Our target is a phage ABA sandwich domain-containing protein from the bacterium Sinorhizobium terangae; the chain shown may be only one domain of it. The binder is a nanobody, a single antibody domain that reaches its target mainly through three loops, CDR1, CDR2 and CDR3. Structures and outcomes alike are computed here, not measured: each verdict on binding rests on how favorable a modelled interface is predicted to be.

Target sequence: MSIDVLINELKGLKEGDRGVDRKIARQLGWKRHVENRGTNQNGQPIEKVKWIGAEDGKLPLFTDSLDAAFGLVRIVTGFRLGGVSWGNGEFRAVIGEGLYCTGATPAIALCIAAMTAKRGEDQDEE

Starting nanobody sequence: EVQLVESGGGLVQAGGSLRLSCVASGIRRRLKSMAWYRQPPGNERDWVATIYSGYASYADSVKGRFTVSRDNAKNTLYLQMNSLEPEDTATYYCWDIKNDIWGQGTLVTVSS

Modelled complex:
């Protein structure tokens, strides 16, 4: 999935979404690894999911947790000057000299801003 | 095309240090989001460290002993490995996250 498609998906969210959280993690180069831990009494596999690249192996609630969304900003930007604000039922986020990004929640707005900043940096590498 | 070339591997005694290098060649490009992985003999590749725009993260097994850094003027990614243990024996690979390009690897052997 391209980062542009992810940014558009984030702009369409009305609440946090674990599928979108997984797509964000993939943009960070994290890899989902499933370990088989045997079967339960019903014959169903017991699986443990570990996200390789994440220090604790867990997928943060990027789109649902403000703390996780700030963590994403730290990872992508090194905590450049930025902020999140609200008014008239909207939430907005900005990083550096970028444009304000509107999202349904403060966490989603921060995720949009972080992915937008990452997209700009990726283009500068070329 | 972009190619990544690792170097700096070798045989070292436990407790020793090595610095690995990963140089981008082919076309000019800056190294931004890069990672180090390692593959111990007979095992799968394990994540070691990732560097983003000035932020770096580390696997628990290497935290405090390994440091990833980048020299943009030389298009080179470094992995400084201190206090090496026999469990660090592996082929070390650098990975360009955006382009999904891997180097060929450099072997590190840590003897007891």
């Amino acid at each position: 999935m391209s980062i542009d498609v992810l940014i558009n998906e984030l702009k369409g969210l009305k609440e946090g979404d674990r599928g979108v959280d997984r797509k964000i993690a993939r943009q960070l180069g994290w890899k989902r690894h499933v370990e088989n831990r045997g079967t339960n009494q019903n014959g169903q596999p017991i699986e443990k999911v570990k996200w390789i690249g994440a220090e604790d192996g867990k997928l943060p609630l990027f789109t649902d947790s403000l703390d996780a969304a700030f963590g994403l900003v730290r990872i992508v930007t090194g905590f450049r000057l930025g902020g999140v604000s609200w008014g008239n039922g909207e939430f907005r986020a900005v990083i550096g000299e970028g444009l304000y990004c509107t999202g349904a929640t403060p966490a989603i707005a921060l995720c949009i801003a972080a992915m937008t900043a990452k997209r700009g940096e990726d283009q500068d590498e070329e | 095309e972009v190619q990544l070339v690792e170097s700096g591997g070798g045989l070292v005694q436990a407790g020793g240090s090595l610095r690995l290098s990963c140089v981008a060649s082919g076309i000019r490009r800056r190294l931004k989001s890069m990672a180090w992985y390692r593959q111990p003999p007979g095992n799968e590749r394990d994540w070691v460290a990732t560097i983003y725009s000035g932020y770096a993260s580390y696997a628990d097994s290497v935290k405090g002993r390994f440091t990833v850094s980048r020299d943009n003027a030389k298009n080179t990614l470094y992995l400084q490995m201190n206090s090496l243990e026999p469990e660090d024996t592996a082929t070390y690979y650098c990975w360009d996250i955006k382009n999904d390009i891997w180097g060929q690897g450099t072997l590190v052997t840590v003897s007891s």

Residues are numbered sequentially along each chain, not by an antibody scheme. The target's site combines greasy patches (Leu28, Ile52, Ile75), a loop around Gly29 and Trp30, another from Gly53 to Glu55, and an acidic stretch containing Glu121, Asp122, Glu125 and Glu126. In the starting model, binder CDR2 lies over Leu28, Ile75 and Glu55, while Arg29, Lys32 and Lys98 face the acids. This starting design is our first template; a mutant replaces it only if its predicted binding is better.

The first mutant carries two CDR2 substitutions, Ser53Arg and Ala56Ile. It is likely to bind the target far less avidly than the template, which stays. Ser53 only grazes the target's Val76, Thr77, Gly78 and Glu121, and Ala56 grazes Glu55. The model gives no trustworthy placement for either new side chain. Both are much larger than what they replace, so crowding is a fair inference, but the pair cannot be separated.

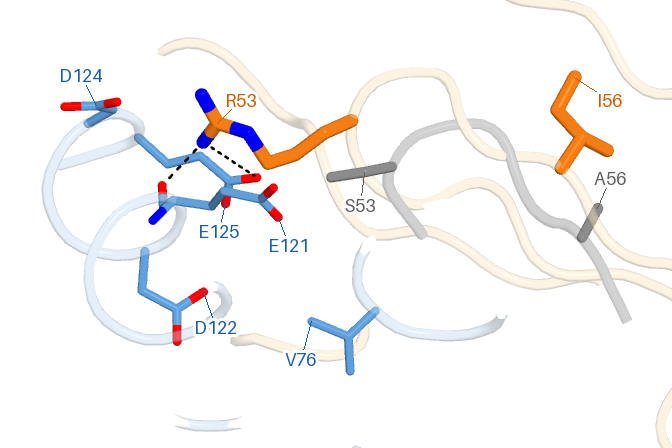
Close-up of Ser53Arg and Ala56Ile, with the old side chains gray, the new ones orange, and target residues Val76, Glu121, Asp122, Asp124 and Glu125 blue. Each close-up shows one of several predicted models, with close polar atoms joined by dashes; only those that persist from model to model count as bonds in the text.

Next comes Tyr55Leu, also in CDR2. It appears to impair binding to the target, by a plain margin, and the template is kept. Tyr55 rests against the target's Arg74 and Ile75; where Leu55 would sit is uncertain. Leucine is greasy but has no aromatic ring, and losing that flat surface probably costs contact.

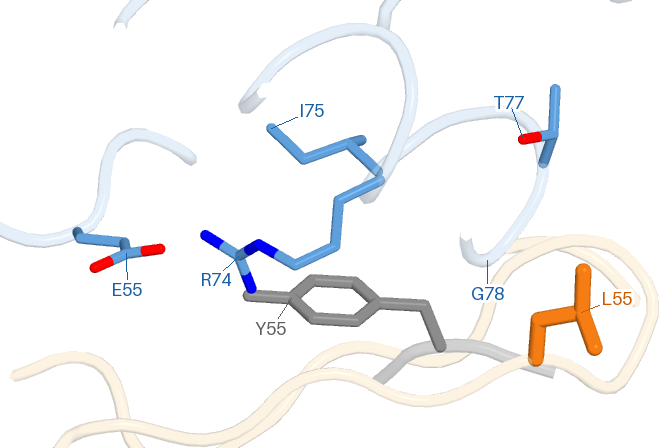
Close-up of Tyr55Leu beside target residues Glu55, Arg74, Ile75, Thr77 and Gly78.

Consider Tyr52Arg with Tyr55Trp, which tends to worsen predicted binding, and by a lot. We return to the template. Its Tyr52 lies against Leu28 and Ile75 of the target and hydrogen-bonds to Leu28's backbone and to Trp30; Tyr55 covers Arg74 and Ile75. Neither replacement has a dependable pose. Arginine brings a charge to a largely greasy spot, a likely problem, though Trp55 may contribute too.

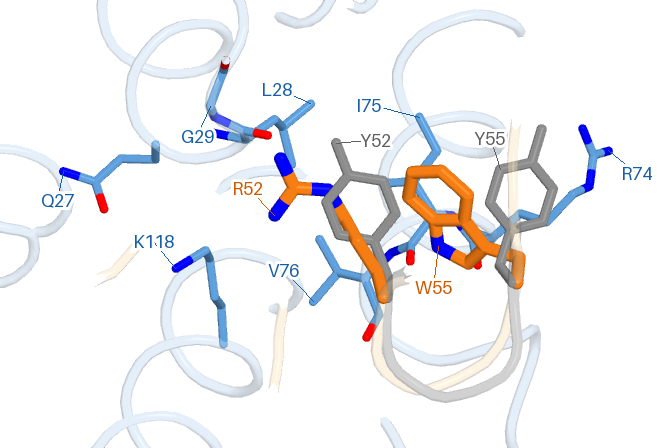
Close-up of Tyr55Trp and Tyr52Arg, the mutant laid onto the earlier design's pose, with target residues Gln27, Leu28, Gly29, Arg74, Ile75, Val76 and Lys118.

The following mutant has two neighboring substitutions, Ala56His and Ser57His. Provided both are present, the binder's hold on the target is expected to loosen greatly, so the template does not change. Ala56 makes only marginal contact with the target's Glu55, whereas Ser57 sits firmly against it. The histidines cannot be placed with confidence. Two rings in place of two small side chains may crowd this stretch, but we cannot say which matters more.

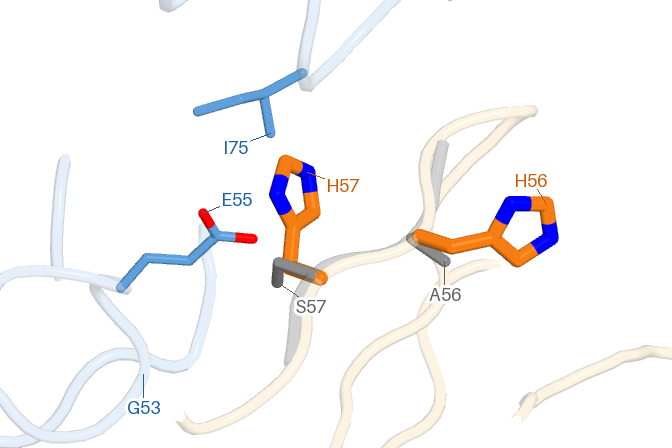
Close-up of Ser57His and Ala56His, the mutant laid onto the earlier design's pose, with target residues Gly53, Glu55 and Ile75.

Now take Ser33Ala in CDR1 together with Tyr52Arg in CDR2. What happens to predicted binding is that it goes down sharply, and the template remains. Ser33 has no lasting contact with the target to lose. Tyr52 has its hydrogen bonds and its greasy neighbors, Leu28 and Ile75. The charge and lost ring of Arg52 are therefore the likelier trouble, although the new poses are unreliable and the two changes are not tested apart.

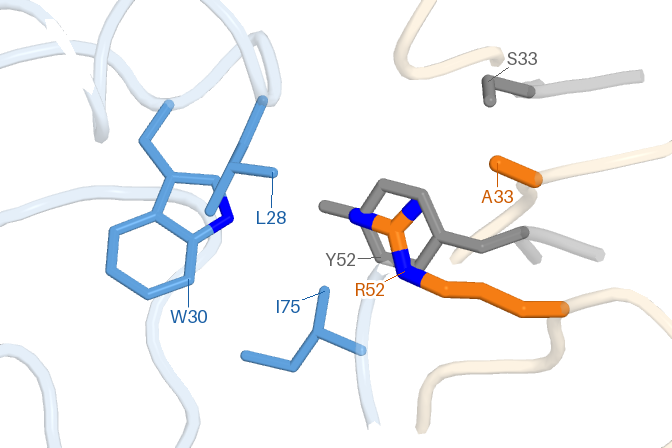
Close-up of Tyr52Arg and Ser33Ala with target residues Leu28, Trp30 and Ile75.

The Tyr55Glu variant is likely to bind the target less avidly than the template, a plain drop, and is set aside. One might expect glutamate to pair with the target's Arg74, but the model shows no dependable pose for it. Like leucine, glutamate lacks the aromatic surface that tyrosine lays against Arg74 and Ile75, which plausibly accounts for the loss.

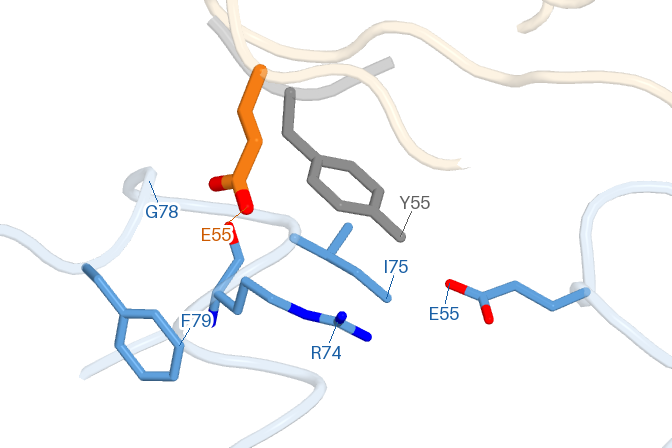
Close-up of Tyr55Glu near target residues Glu55, Arg74, Ile75, Gly78 and Phe79.

In CDR3, Lys98Tyr appears to impair binding to the target severely, and the template stands. Lys98 hydrogen-bonds to the backbone of the target's Asp122, lies against that residue and forms a salt bridge with Glu126. Tyr98 has no settled position. It is neutral, so losing a positive charge beside two acids is the natural inference.

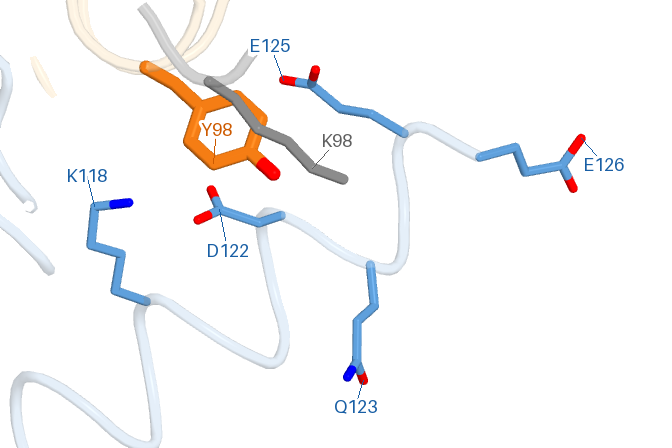
Close-up of Lys98Tyr with target residues Lys118, Asp122, Gln123, Glu125 and Glu126.

Consider Leu31Tyr with Tyr55Thr, which tends to worsen predicted binding, plainly though not drastically. The template carries on. Leu31, in CDR1, merely skims the target's Glu125, while Tyr55 has its place on Arg74 and Ile75. Both new side chains are poorly resolved. Threonine is small and ringless, so lost contact surface at 55 is a reasonable suspicion, not a proven cause.

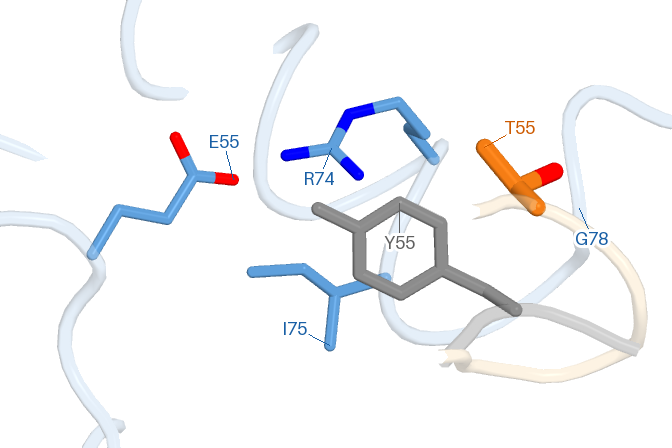
Close-up of Tyr55Thr with target residues Glu55, Arg74, Ile75 and Gly78.

Back in CDR1, we make Lys32Tyr. Provided it is present, the binder's hold on the target is predicted to loosen greatly, and the template is retained. Lys32 lies against the target's Glu125 and makes a backbone hydrogen bond to it. The model does not fix Tyr32 in place. Swapping a positive side chain for a neutral one in an acidic neighborhood probably explains the drop.

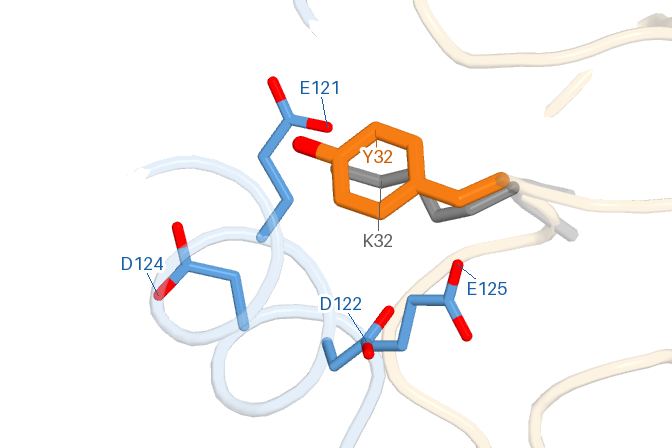
Close-up of Lys32Tyr, the mutant laid onto the earlier design's pose, with target residues Glu121, Asp122, Asp124 and Glu125.

Tyr52Phe is an instructive substitution because it removes a single hydroxyl and keeps the ring. What happens to predicted binding is that it goes down a long way; the template holds its place. Tyr52 uses that hydroxyl to hydrogen-bond with Leu28's backbone and with Trp30 on the target, and phenylalanine cannot. Although Phe52's pose is uncertain, the inference is that the ring alone is not enough.

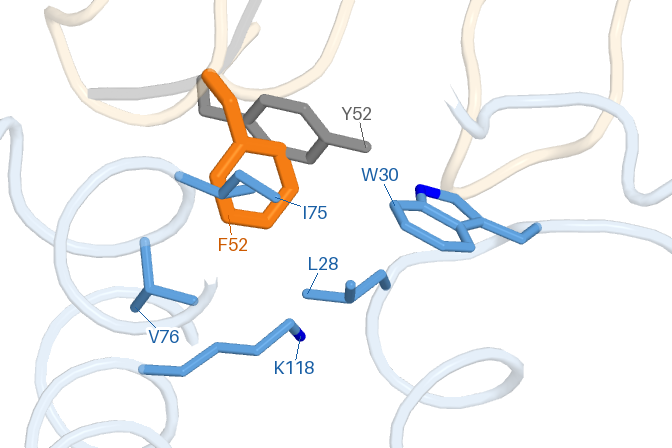
Close-up of Tyr52Phe with target residues Leu28, Trp30, Ile75, Val76 and Lys118.

The variant with Arg30Tyr and Lys98Tyr is likely to bind the target far less avidly than the template, which we keep. Arg30, in CDR1, has only slight contact with the target's Glu125; Lys98 engages Asp122 and Glu126. Neither tyrosine is confidently placed. Two positive charges leave an acidic region, and Lys98Tyr alone already carries a large predicted penalty, so Arg30Tyr's share stays unknown.

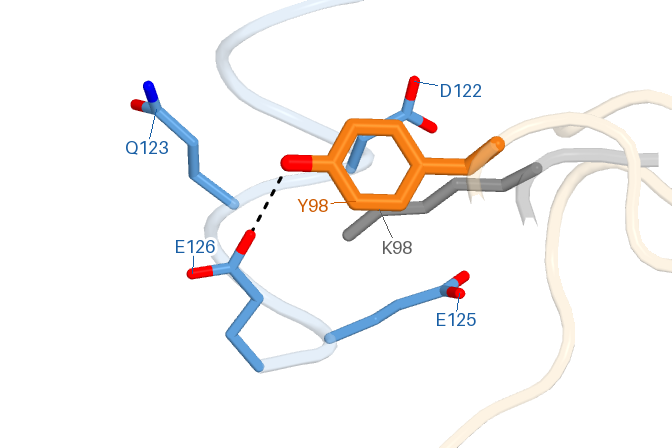
Close-up of Lys98Tyr, here from the mutant that also carries Arg30Tyr, with target residues Asp122, Gln123, Glu125 and Glu126.

In CDR3, Ile97Pro appears to impair binding to the target strongly, leaving the template as it was. Ile97 nestles against Gly29 of the target, and proline's position there is unclear. Proline is rigid and restricts the backbone, so it may disturb the loop as well as the contact.

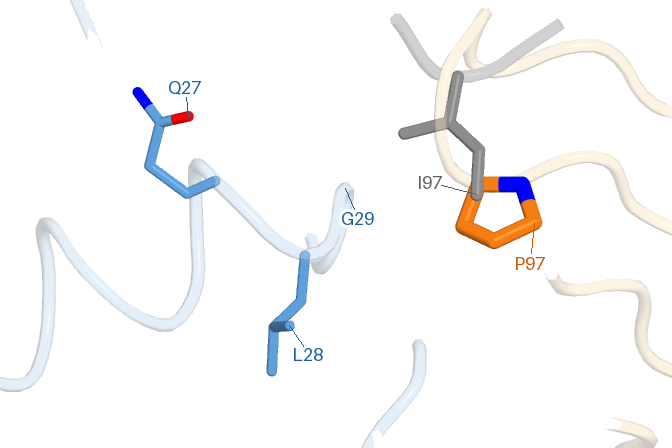
Close-up of Ile97Pro with target residues Gln27, Leu28 and Gly29.

Consider Tyr58Asn with Ile97Thr, which tends to worsen predicted binding by a large margin. The template survives. Tyr58, in CDR2, makes a backbone hydrogen bond to the target's Glu55, and Ile97 touches Gly29. The model is unsure of both new residues. Threonine is smaller and more polar than isoleucine, which may weaken the contact with Gly29, but Tyr58Asn could equally be responsible.

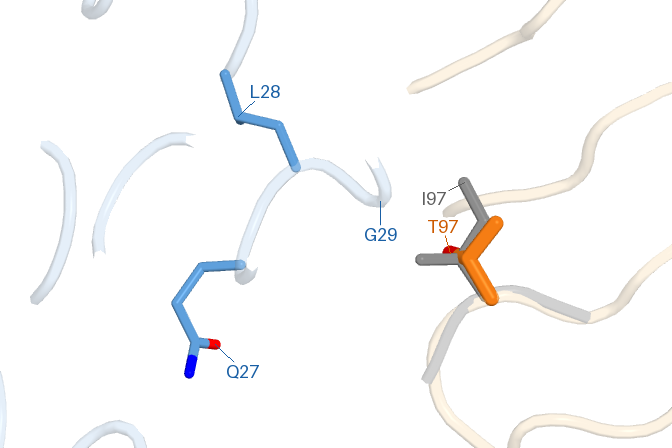
Close-up of Ile97Thr, the mutant laid onto the earlier design's pose, with target residues Gln27, Leu28 and Gly29.

Lys98Met keeps a long, flexible side chain but drops its charge. Provided it is present, the binder's hold on the target is expected to loosen greatly, so we stay with the template. Lysine's hydrogen bond to Asp122's backbone and its salt bridge with Glu126 are both beyond methionine, whose pose is itself doubtful. Length without charge seems not to suffice.

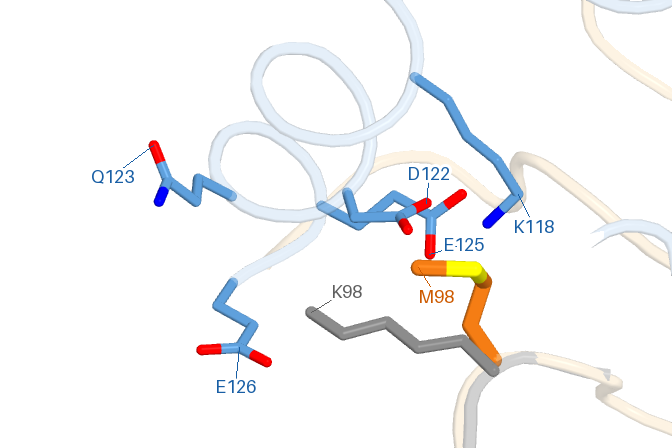
Close-up of Lys98Met, the mutant laid onto the earlier design's pose, with target residues Lys118, Asp122, Gln123, Glu125 and Glu126.

Now pair Arg30Phe with Ile97Leu. What happens to predicted binding is that it goes down, by a plain margin, and the template is unchanged. Phe30 makes no lasting contact, where Arg30 at least brushed Glu125. Leu97 only skims the target's Leu28, Gly29 and Trp30, where Ile97 sat firmly on Gly29. Leucine is as greasy as isoleucine but shaped differently, which may loosen the fit; the loss of Arg30's charge may also count.

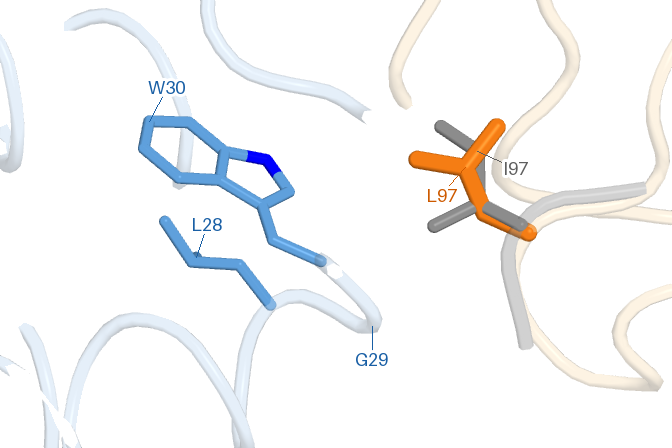
Close-up of Ile97Leu, the old binder laid onto the new pose, with target residues Leu28, Gly29 and Trp30.

The variant with Ser53Thr and Ser57Ala, both in CDR2, is likely to bind the target far more avidly than the template, and it becomes the new template. Thr53 now hydrogen-bonds to Val76's backbone and to Glu121, and lies against Thr77, where Ser53 had only glancing contacts. Ala57 keeps its place against Glu55, and the binder's Lys32 now also meets Glu121. Threonine keeps serine's hydroxyl and adds a methyl group, a plausible source of the gain, though Ser57Ala is not tested alone.

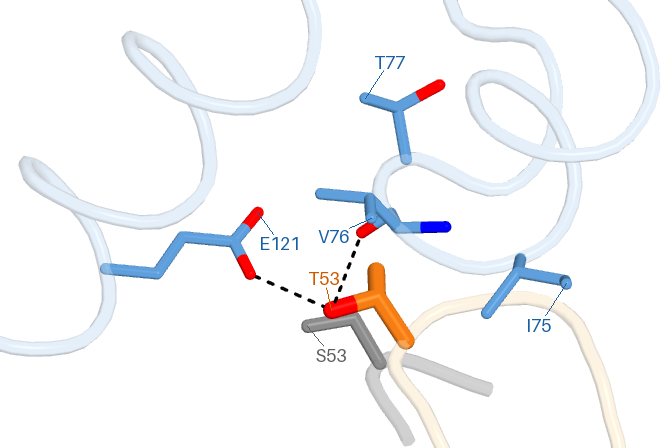
Close-up of Ser53Thr with target residues Ile75, Val76, Thr77 and Glu121.

On this new template, Ala56Ile appears to improve binding to the target, by a plain margin, and is carried forward. Ile56 itself still only grazes Glu55, as Ala56 did. The new contacts lie next door: Gly54 gains a backbone-to-backbone hydrogen bond with the target's Ile75, and Tyr55 now also rests on Glu55. An indirect effect on the loop is possible, but the contacts do not show how isoleucine would cause it.

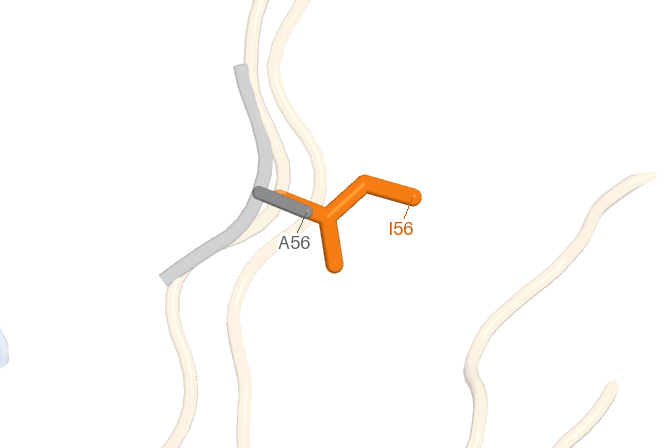
Close-up of Ala56Ile, with no target residue close enough to be drawn.

Consider Arg28Thr with Ile97Met, which tends to worsen predicted binding by a large margin; the template is not replaced. Arg28, in CDR1, lies against the target's Glu126, and Thr28 makes no steady contact. Met97 has only light contacts around Gly29. The whole pose shifts: Lys32 gains a salt bridge with Glu125 and Tyr37 gains contacts with Ile52 and Gly53, but Trp47 loses its hold on those two residues and Tyr52 loses its hydrogen bond to Leu28's backbone. Losing Arg28's positive charge near Glu126 may contribute, but the two substitutions cannot be told apart.

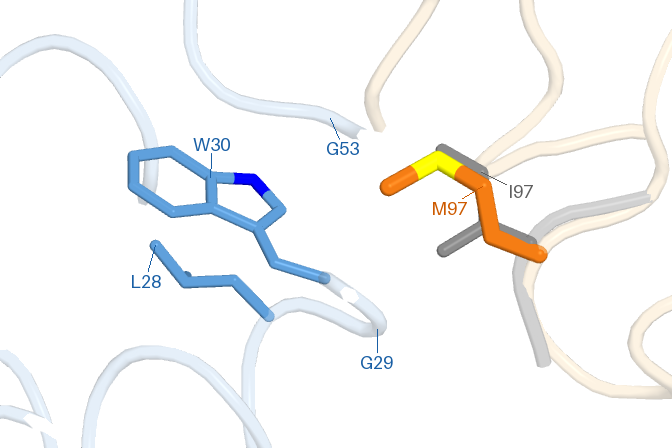
Close-up of Ile97Met, the old binder laid onto the new pose, with target residues Leu28, Gly29, Trp30 and Gly53.

The best design overall is therefore the start plus Ser53Thr, Ala56Ile and Ser57Ala. It is predicted to bind far better than the start, with moderate confidence in its modelled interface.

Final nanobody sequence: EVQLVESGGGLVQAGGSLRLSCVASGIRRRLKSMAWYRQPPGNERDWVATIYTGYIAYADSVKGRFTVSRDNAKNTLYLQMNSLEPEDTATYYCWDIKNDIWGQGTLVTVSS

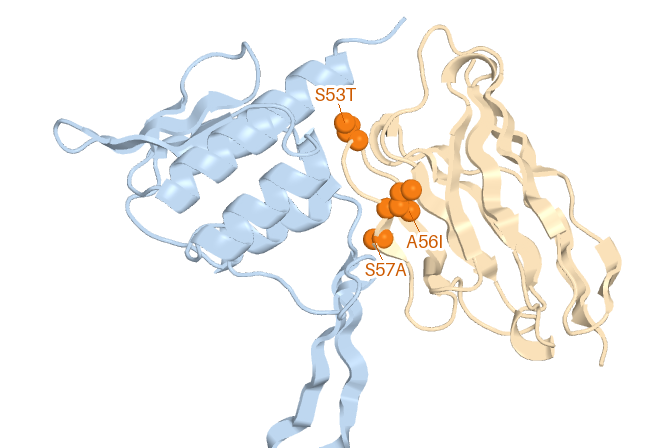
The whole final complex, with the target pale blue, the binder pale orange, and the side chains that differ from the start shown as orange spheres.

What does this target want from a binder? The predictions favor a tyrosine at 52, where the ring meets Leu28 and Ile75 and the hydroxyl bonds to Leu28's backbone and Trp30; phenylalanine and arginine both fare much worse. They favor tyrosine at 55 as well, against Arg74, Ile75 and, in the final model, Glu55. Leucine and glutamate each cost binding there, while threonine and tryptophan were tried only alongside other changes.

Facing the target's acids, the predictions favor lysine at 32 and at 98. At 98, neither an aromatic ring nor an uncharged chain of similar length stands in for it. Keeping arginine at 28 and 30 looks prudent, but that evidence comes only from paired substitutions. At 97, isoleucine against Gly29 is the safest choice: proline alone is predicted to be very harmful, and threonine, leucine and methionine all appear in weaker pairs.

The middle of CDR2 favors modest side chains that fit. Threonine at 53 reaches Val76, Thr77 and Glu121, and alanine at 57 still rests on Glu55, though their shared gain cannot be divided. Isoleucine at 56 helps once those two are in place; the same residue beside Arg53 sat in a much weaker mutant, which casts suspicion on the arginine without proving it. What to avoid, then, is giving up positive charge near the acids, trimming the tyrosines at 52 and 55, and putting histidines together at 56 and 57.